# Reshaping a minibinder for the putative N-acetyltransferase YjaB

The binder covers a mixed surface of YjaB: a helix bearing hydrophobic and polar side chains, the neighboring strands, and the loops at their edges. It is a 92-residue minibinder that lays its helices against this surface and runs its C-terminal tail along the strands.

Target sequence: MIRPFEYRDMECLLSIWLSASIKAHDFIDASYWQSHTKMMRNVYIPASVTYVIEGSSGVQGFYSLMSDQLAALFVDPAHQGKGLGKQLIGHAKLLRNELKLAVYKANTPSVAFYQSQGFKWVKEQSDPQTGCVEYLMTWRRRIPIPFKN

Starting binder sequence: MEELRDFNSFAKEGDEDGGFIRARRLFAALRRAGVRDAEELRAFLREAAREDPEFREAIEALDRFFASFPGKPIDELEEAFLRSLAHFERSQ

Predicted starting complex, target first:
Amino acid sequence: MIRPFEYRDMECLLSIWLSASIKAHDFIDASYWQSHTKMMRNVYIPASVTYVIEGSSGVQGFYSLMSDQLAALFVDPAHQGKGLGKQLIGHAKLLRNELKLAVYKANTPSVAFYQSQGFKWVKEQSDPQTGCVEYLMTWRRRIPIPFKN
Amino acid sequence: MEELRDFNSFAKEGDEDGGFIRARRLFAALRRAGVRDAEELRAFLREAAREDPEFREAIEALDRFFASFPGKPIDELEEAFLRSLAHFERSQ
């Protein structure tokens, strides 16, 4: 179900990213997201480590890591509300001891989602590209105290 | 320049520091080459795009990204780029 990104997934991934970004960010013009498609295809995705979640109809969501940054997490709007975001986050947590992200303050459903996944608010800052306020949030793996055998 | 090609290469599963490390190496190399600001960076990128057909689209996308920072010194360009890599698009 969750597997590494393959280049054949690119156009489906970009379609999901664009539609989900526009839906989630009504406080930002759709043209902003549309204008970033070439950066996504040619710079951001190739520079990142990306995993897709695949269902019977094909790729339904993805996440991208840049080191410990969760730089992208998107679920196809047609498949939202089915726990795919939780599955993607759970997979990312297997790969890292700490995850960091930024999310726009005005995107209240996503802020609530990340809080529900154990992310903690760190601070807010302004995004110089959009002027919108974003929250920095972190998740850190709890290191259990082992019972030495 | 090999650092630009390294940055534009597809990251693989298991690359722990891919894009950030490559970006920092790229900017270190740009500083060593004497690139000081957005105008000089964009000129470098346009020349590199002519010389490297394999990565031309990626280099042209970078050139367009830095068009948003006219006159800015290279330290501000690096900061803006690293921020964009860290938060390039997120949703639920």

All structures and effects described here come from computation, and none has been measured in the laboratory. Each mutant is built from and compared with the current lead, the best design up to that point. Replacements are always in the binder, and YjaB residues are marked as the target's.

## L62F and S84M

With L62F and S84M, predicted binding is far weaker. In the starting design, L62 in helix 4 rests against target V43, while S84 in helix 5 touches and hydrogen-bonds to target Y44. The mutant cannot be placed reliably. Crowding by larger side chains or loss of the serine hydroxyl could be responsible.

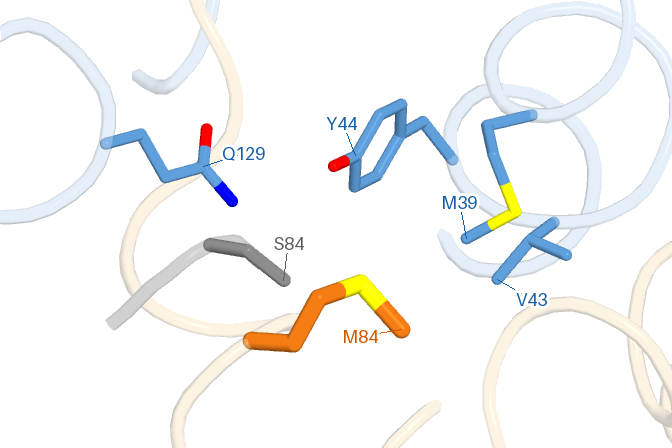
S84M beside target M39, V43, Y44 and Q129, with the old side chain gray, the new one orange and target residues blue. Each close-up shows one of several predicted models, with close polar atoms joined by dashes; the text counts only contacts that most of the models share.

## F20Q and A61W

The F20Q and A61W mutant underperforms badly in silico. F20 in helix 2 originally covers target M66, S67 and Q69, and A61 in helix 4 meets target M39. The new binding geometry is uncertain, but glutamine gives up an aromatic face, and tryptophan may not fit where alanine does.

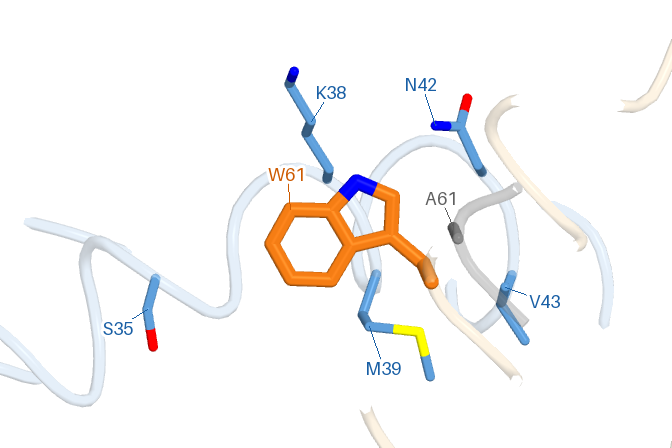
A61W with target S35, K38, M39, N42 and V43.

## L62K

L62K alone is predicted to be very harmful. Lysine replaces the leucine lying against target V43, and no dependable complex emerges. The likely cost is burying a charge against a hydrophobic side chain. The starting design remains the current lead.

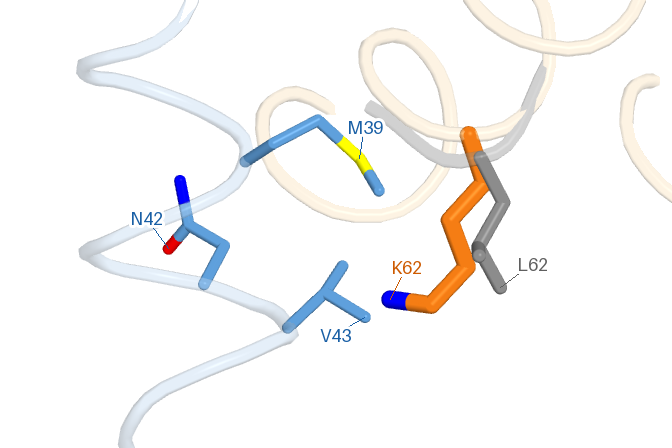
L62K laid onto the earlier design's pose, near target M39, N42 and V43.

## A11P and H87Y

Combining A11P with H87Y makes predicted binding much weaker. Loop residue A11 shares a backbone hydrogen bond with target P46, and H87 in the tail touches target A102. Proline lacks the amide hydrogen such a bond needs, and tyrosine may be too large, though the mutant's placement is too uncertain to test either idea.

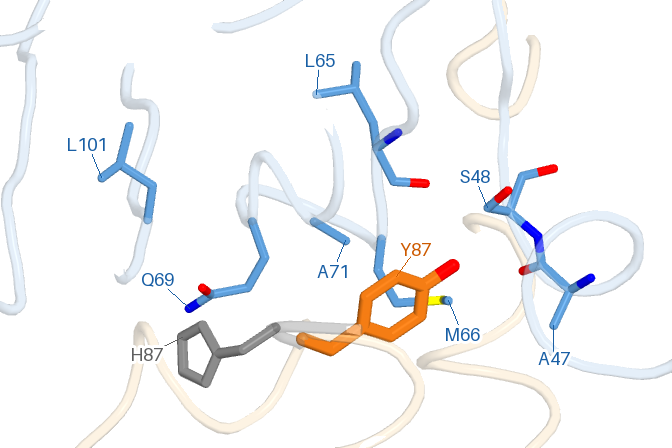
H87Y laid onto the earlier design's pose, among target A47, S48, L65, M66, Q69, A71 and L101.

## R64E

R64E is predicted to be helpful and enters the current lead. Arginine in helix 4 holds a positive charge close to target K38, whereas glutamate forms a salt bridge with it. Turning repulsion into attraction is the simplest explanation. Elsewhere, binder F10 gains contact with target Y7 and M10.

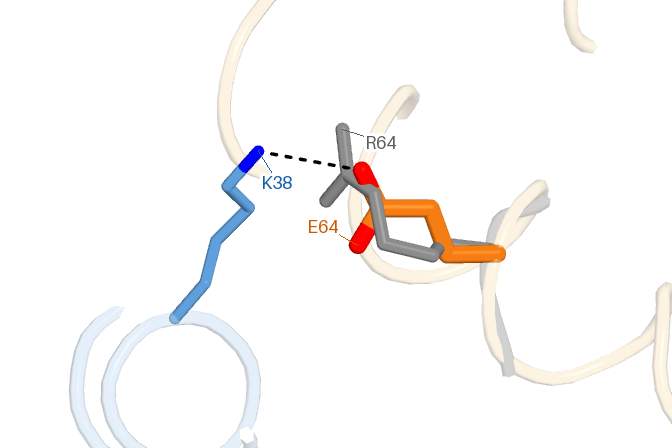
R64E next to target K38.

## A86N and R90V

Predicted binding is about the same with A86N and R90V, and neither is kept. N86 preserves alanine's contact with target Q69 and adds a hydrogen bond involving the backbone. In the tail, V90 trades arginine's contact with target A102 for target A72, Y114 and N107. Contacts lost at binder F7 and F10 may offset these gains.

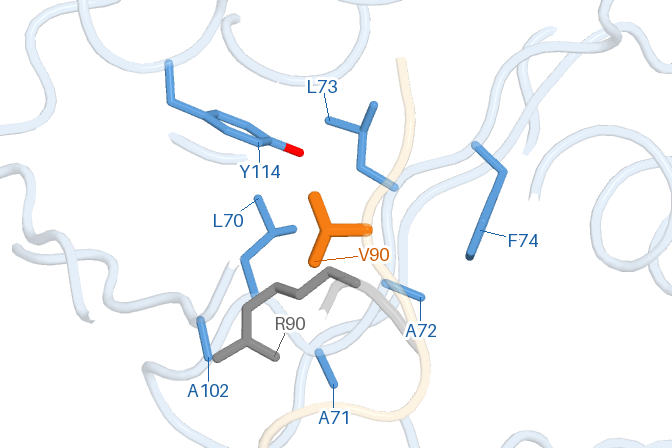
R90V with target L70, A71, A72, L73, F74, A102 and Y114.

## E57S

E57S is predicted to be harmless, but brings no advantage and is left out. Both glutamate and serine at this helix 4 position only graze target N42, so there appears to be little to lose here.

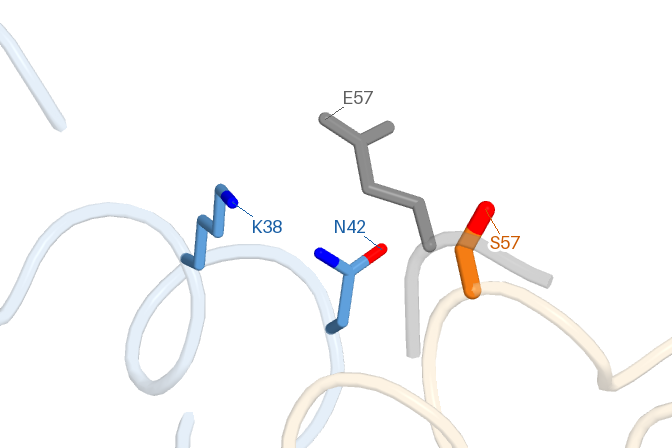
E57S near target K38 and N42.

## D17G and E89G

The D17G and E89G mutant outperforms the current lead in silico and takes its place. Loop residue 17 gives up a hydrogen bond to target S67. In the tail, G89 keeps the backbone bond to target A71 but sheds glutamate's contacts with target W17, W33, M40 and F74.

Why might less contact help? Those target residues are largely hydrophobic, and stripping water from a carboxylate among them may cost more than its hydrogen bond to target W17 repays. D17G could also contribute.

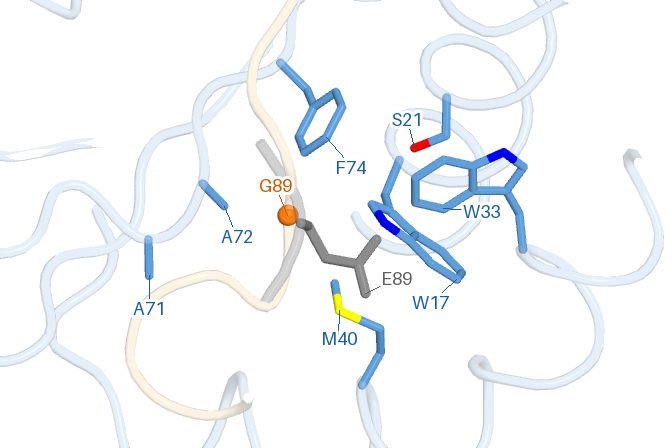
E89G among target W17, S21, W33, M40, A71, A72 and F74.

## A11W and L85T

Together, A11W and L85T are predicted to be harmful. W11 reaches target V43 and A47, where alanine makes only light contact, and T85 in helix 5 still meets target Y44 and M66. However, the binder shifts: F7 leaves target V43, and F20 leaves target M66 and S67. New local contacts seem to come at the expense of established ones.

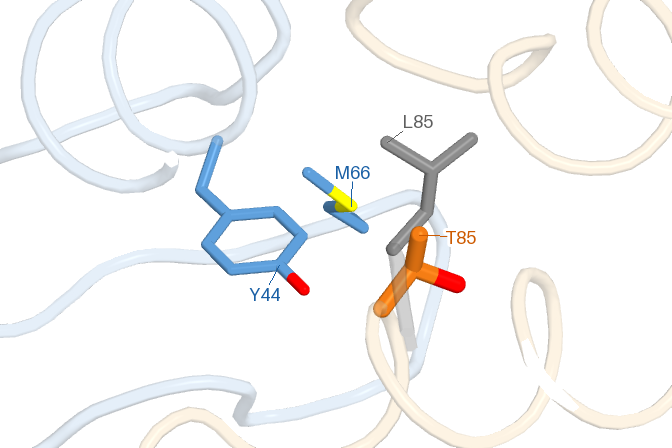
L85T beside target Y44 and M66.

## F88Y

F88Y leaves predicted binding essentially unchanged, so phenylalanine stays. This tail residue fills a pocket lined by target M40, Y44, I45, S48, S64, A71 and A72. Tyrosine keeps the hydrophobic contacts and hydrogen-bonds to the serines, perhaps just repaying the cost of burying its hydroxyl.

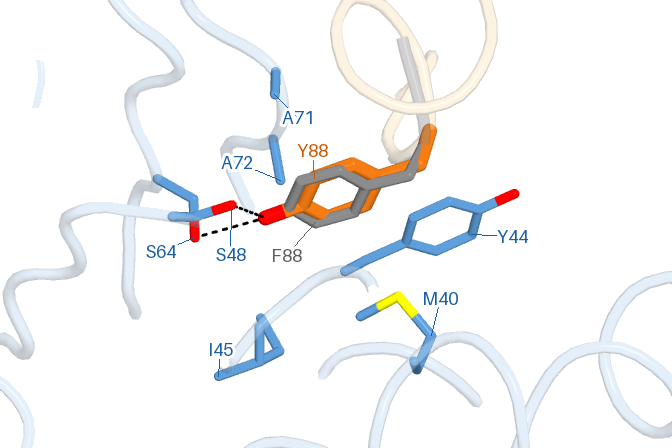
F88Y with target M40, Y44, I45, S48, S64, A71 and A72.

## N8L and A80L

Predicted binding is stronger with N8L and A80L, and both join the current lead. Neither original residue touches the target consistently. L80 in helix 5 now rests on target P128, while L8 in helix 1 brushes target N42, V43 and P46. Binder E57 and R83 also gain hydrogen bonds, to target N42 and S126 respectively. Covering the nonpolar ring of target P128 is a plausible benefit, although neither leucine is tested alone.

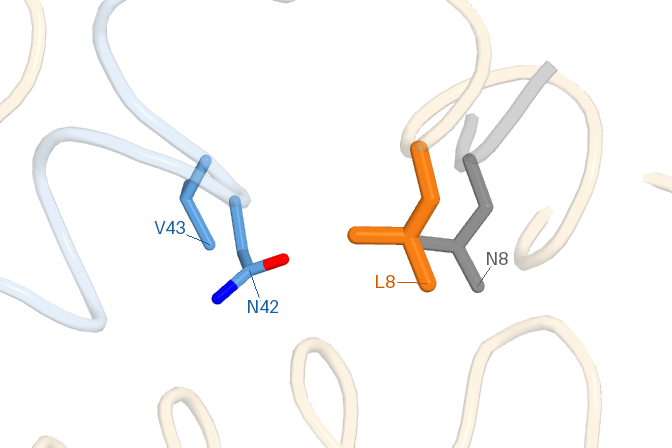
N8L near target N42 and V43.

## L8Y and R22L

The mutant carrying L8Y and R22L underperforms in silico. Y8 stays at the fringe of target N42 and V43, and L22 in helix 2 loses arginine's faint contact with target P46 and A47. These small differences explain little. The cost may be indirect, since binder F7 and F10 lose contacts and A11 loses its backbone bond to target P46.

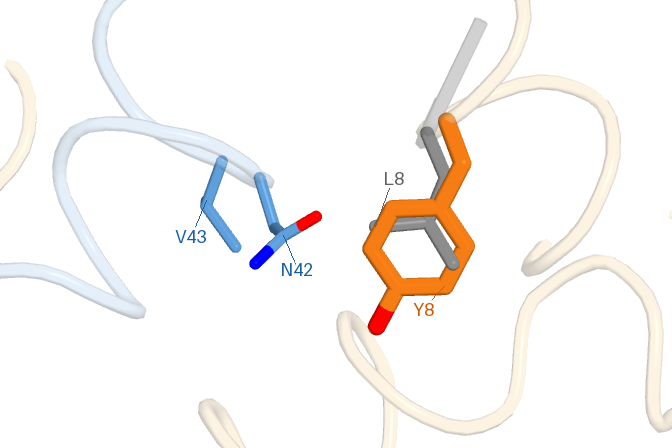
L8Y near target N42 and V43.

## G19A and G89L

G19A with G89L is predicted to be neutral, and both glycines stay. Position 19 in helix 2 only skims target A47 and M66 either way. L89 retains the backbone bond to target A71 and adds contact with target W17, M40 and F74. Leucine suits these neighbors chemically, but rearranged contacts around binder F7, F10 and A11 may cancel any gain.

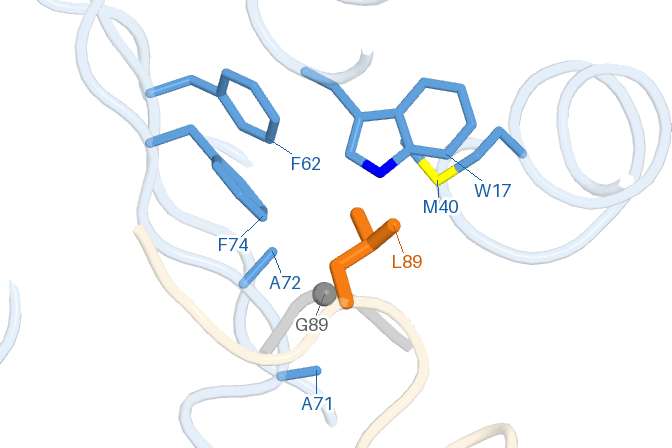
G89L among target W17, M40, F62, A71, A72 and F74.

## E16D

E16D performs on a par with the current lead in silico and is not adopted. Loop residue E16 lies along target R96, forms a salt bridge with it, and shares a backbone bond with target S67. The shorter aspartate keeps only the salt bridge, apparently at little cost.

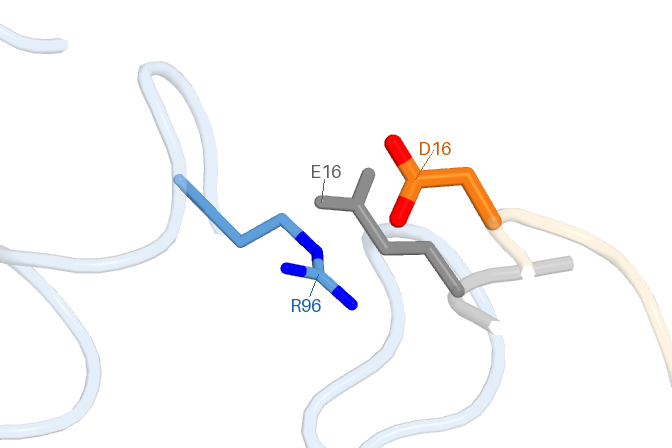
E16D beside target R96.

## E16Y and F81V

Predicted binding hardly changes with E16Y and F81V, so the current lead stands. Y16 loses the salt bridge but still lies against target R96 and bonds to the backbone of target S67. In helix 5, the smaller V81 no longer reaches target V43. Neither lost interaction seems essential in this combination.

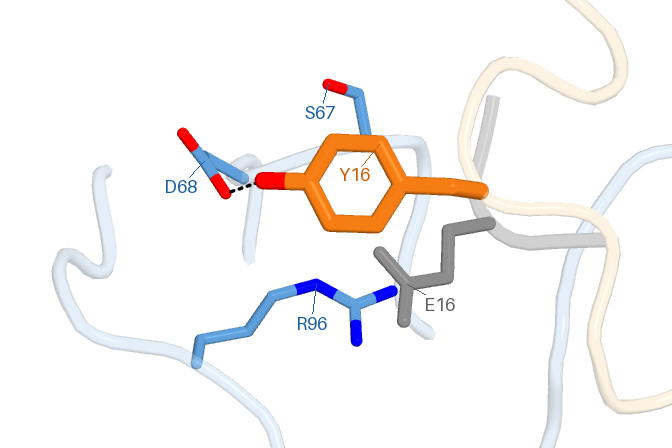
E16Y with target S67, D68 and R96.

## E16A and G89E

Pairing E16A with G89E weakens predicted binding. A16 keeps the backbone bond to target S67 but loses target R96 entirely. E89 returns to target W17, W33 and F74, now without its backbone bond to target A71, and binder S91 loses a hydrogen bond to target L73. This fits a penalty for buried charge at position 89, though E16A may share the blame.

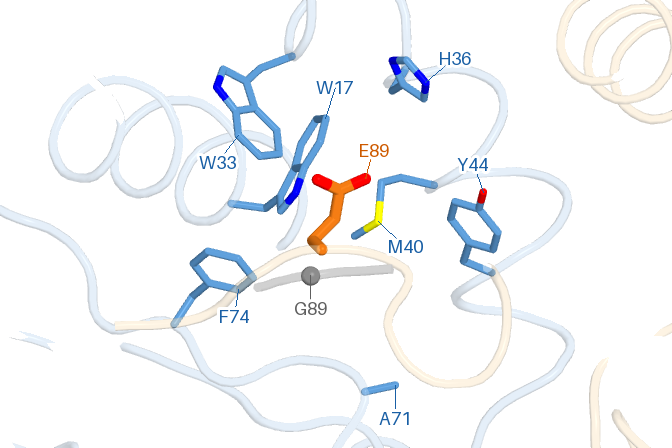
G89E among target W17, W33, H36, M40, Y44, A71 and F74.

## The design with N8L, D17G, R64E, A80L and E89G

The best design of the series carries these five replacements, and its predicted binding is far stronger than that of the starting design.

Final binder sequence: MEELRDFLSFAKEGDEGGGFIRARRLFAALRRAGVRDAEELRAFLREAAREDPEFREAIEALDEFFASFPGKPIDELEELFLRSLAHFGRSQ

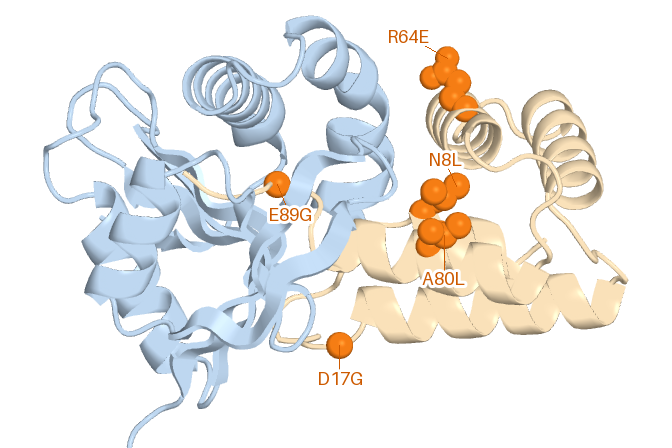
The whole final complex, with the target pale blue, the binder pale orange and side chains that differ from the start as orange spheres.

## What YjaB wants from a binder

The predictions favor hydrophobic cover for target M39, V43, Y44 and M66, supplied by binder F7, F20, L62, F65 and L85, with small residues retained at 61 and 84. In the tail, position 88 takes phenylalanine or tyrosine, while the backbone bonds to target A71 and L73. Position 89 appears best uncharged, as glycine or leucine. At the edges, the models prefer glutamate to arginine at 64, near target K38, and favor leucines at 8 and 80 as a pair. Position 16 accepts varied side chains that reach target R96.

The predictions argue against lysine at 62 and, less directly, glutamate at 89. Paired replacements also suggest avoiding extra bulk at 61, 62 and 84, and proline or tryptophan at 11, where the binder's backbone approaches target P46.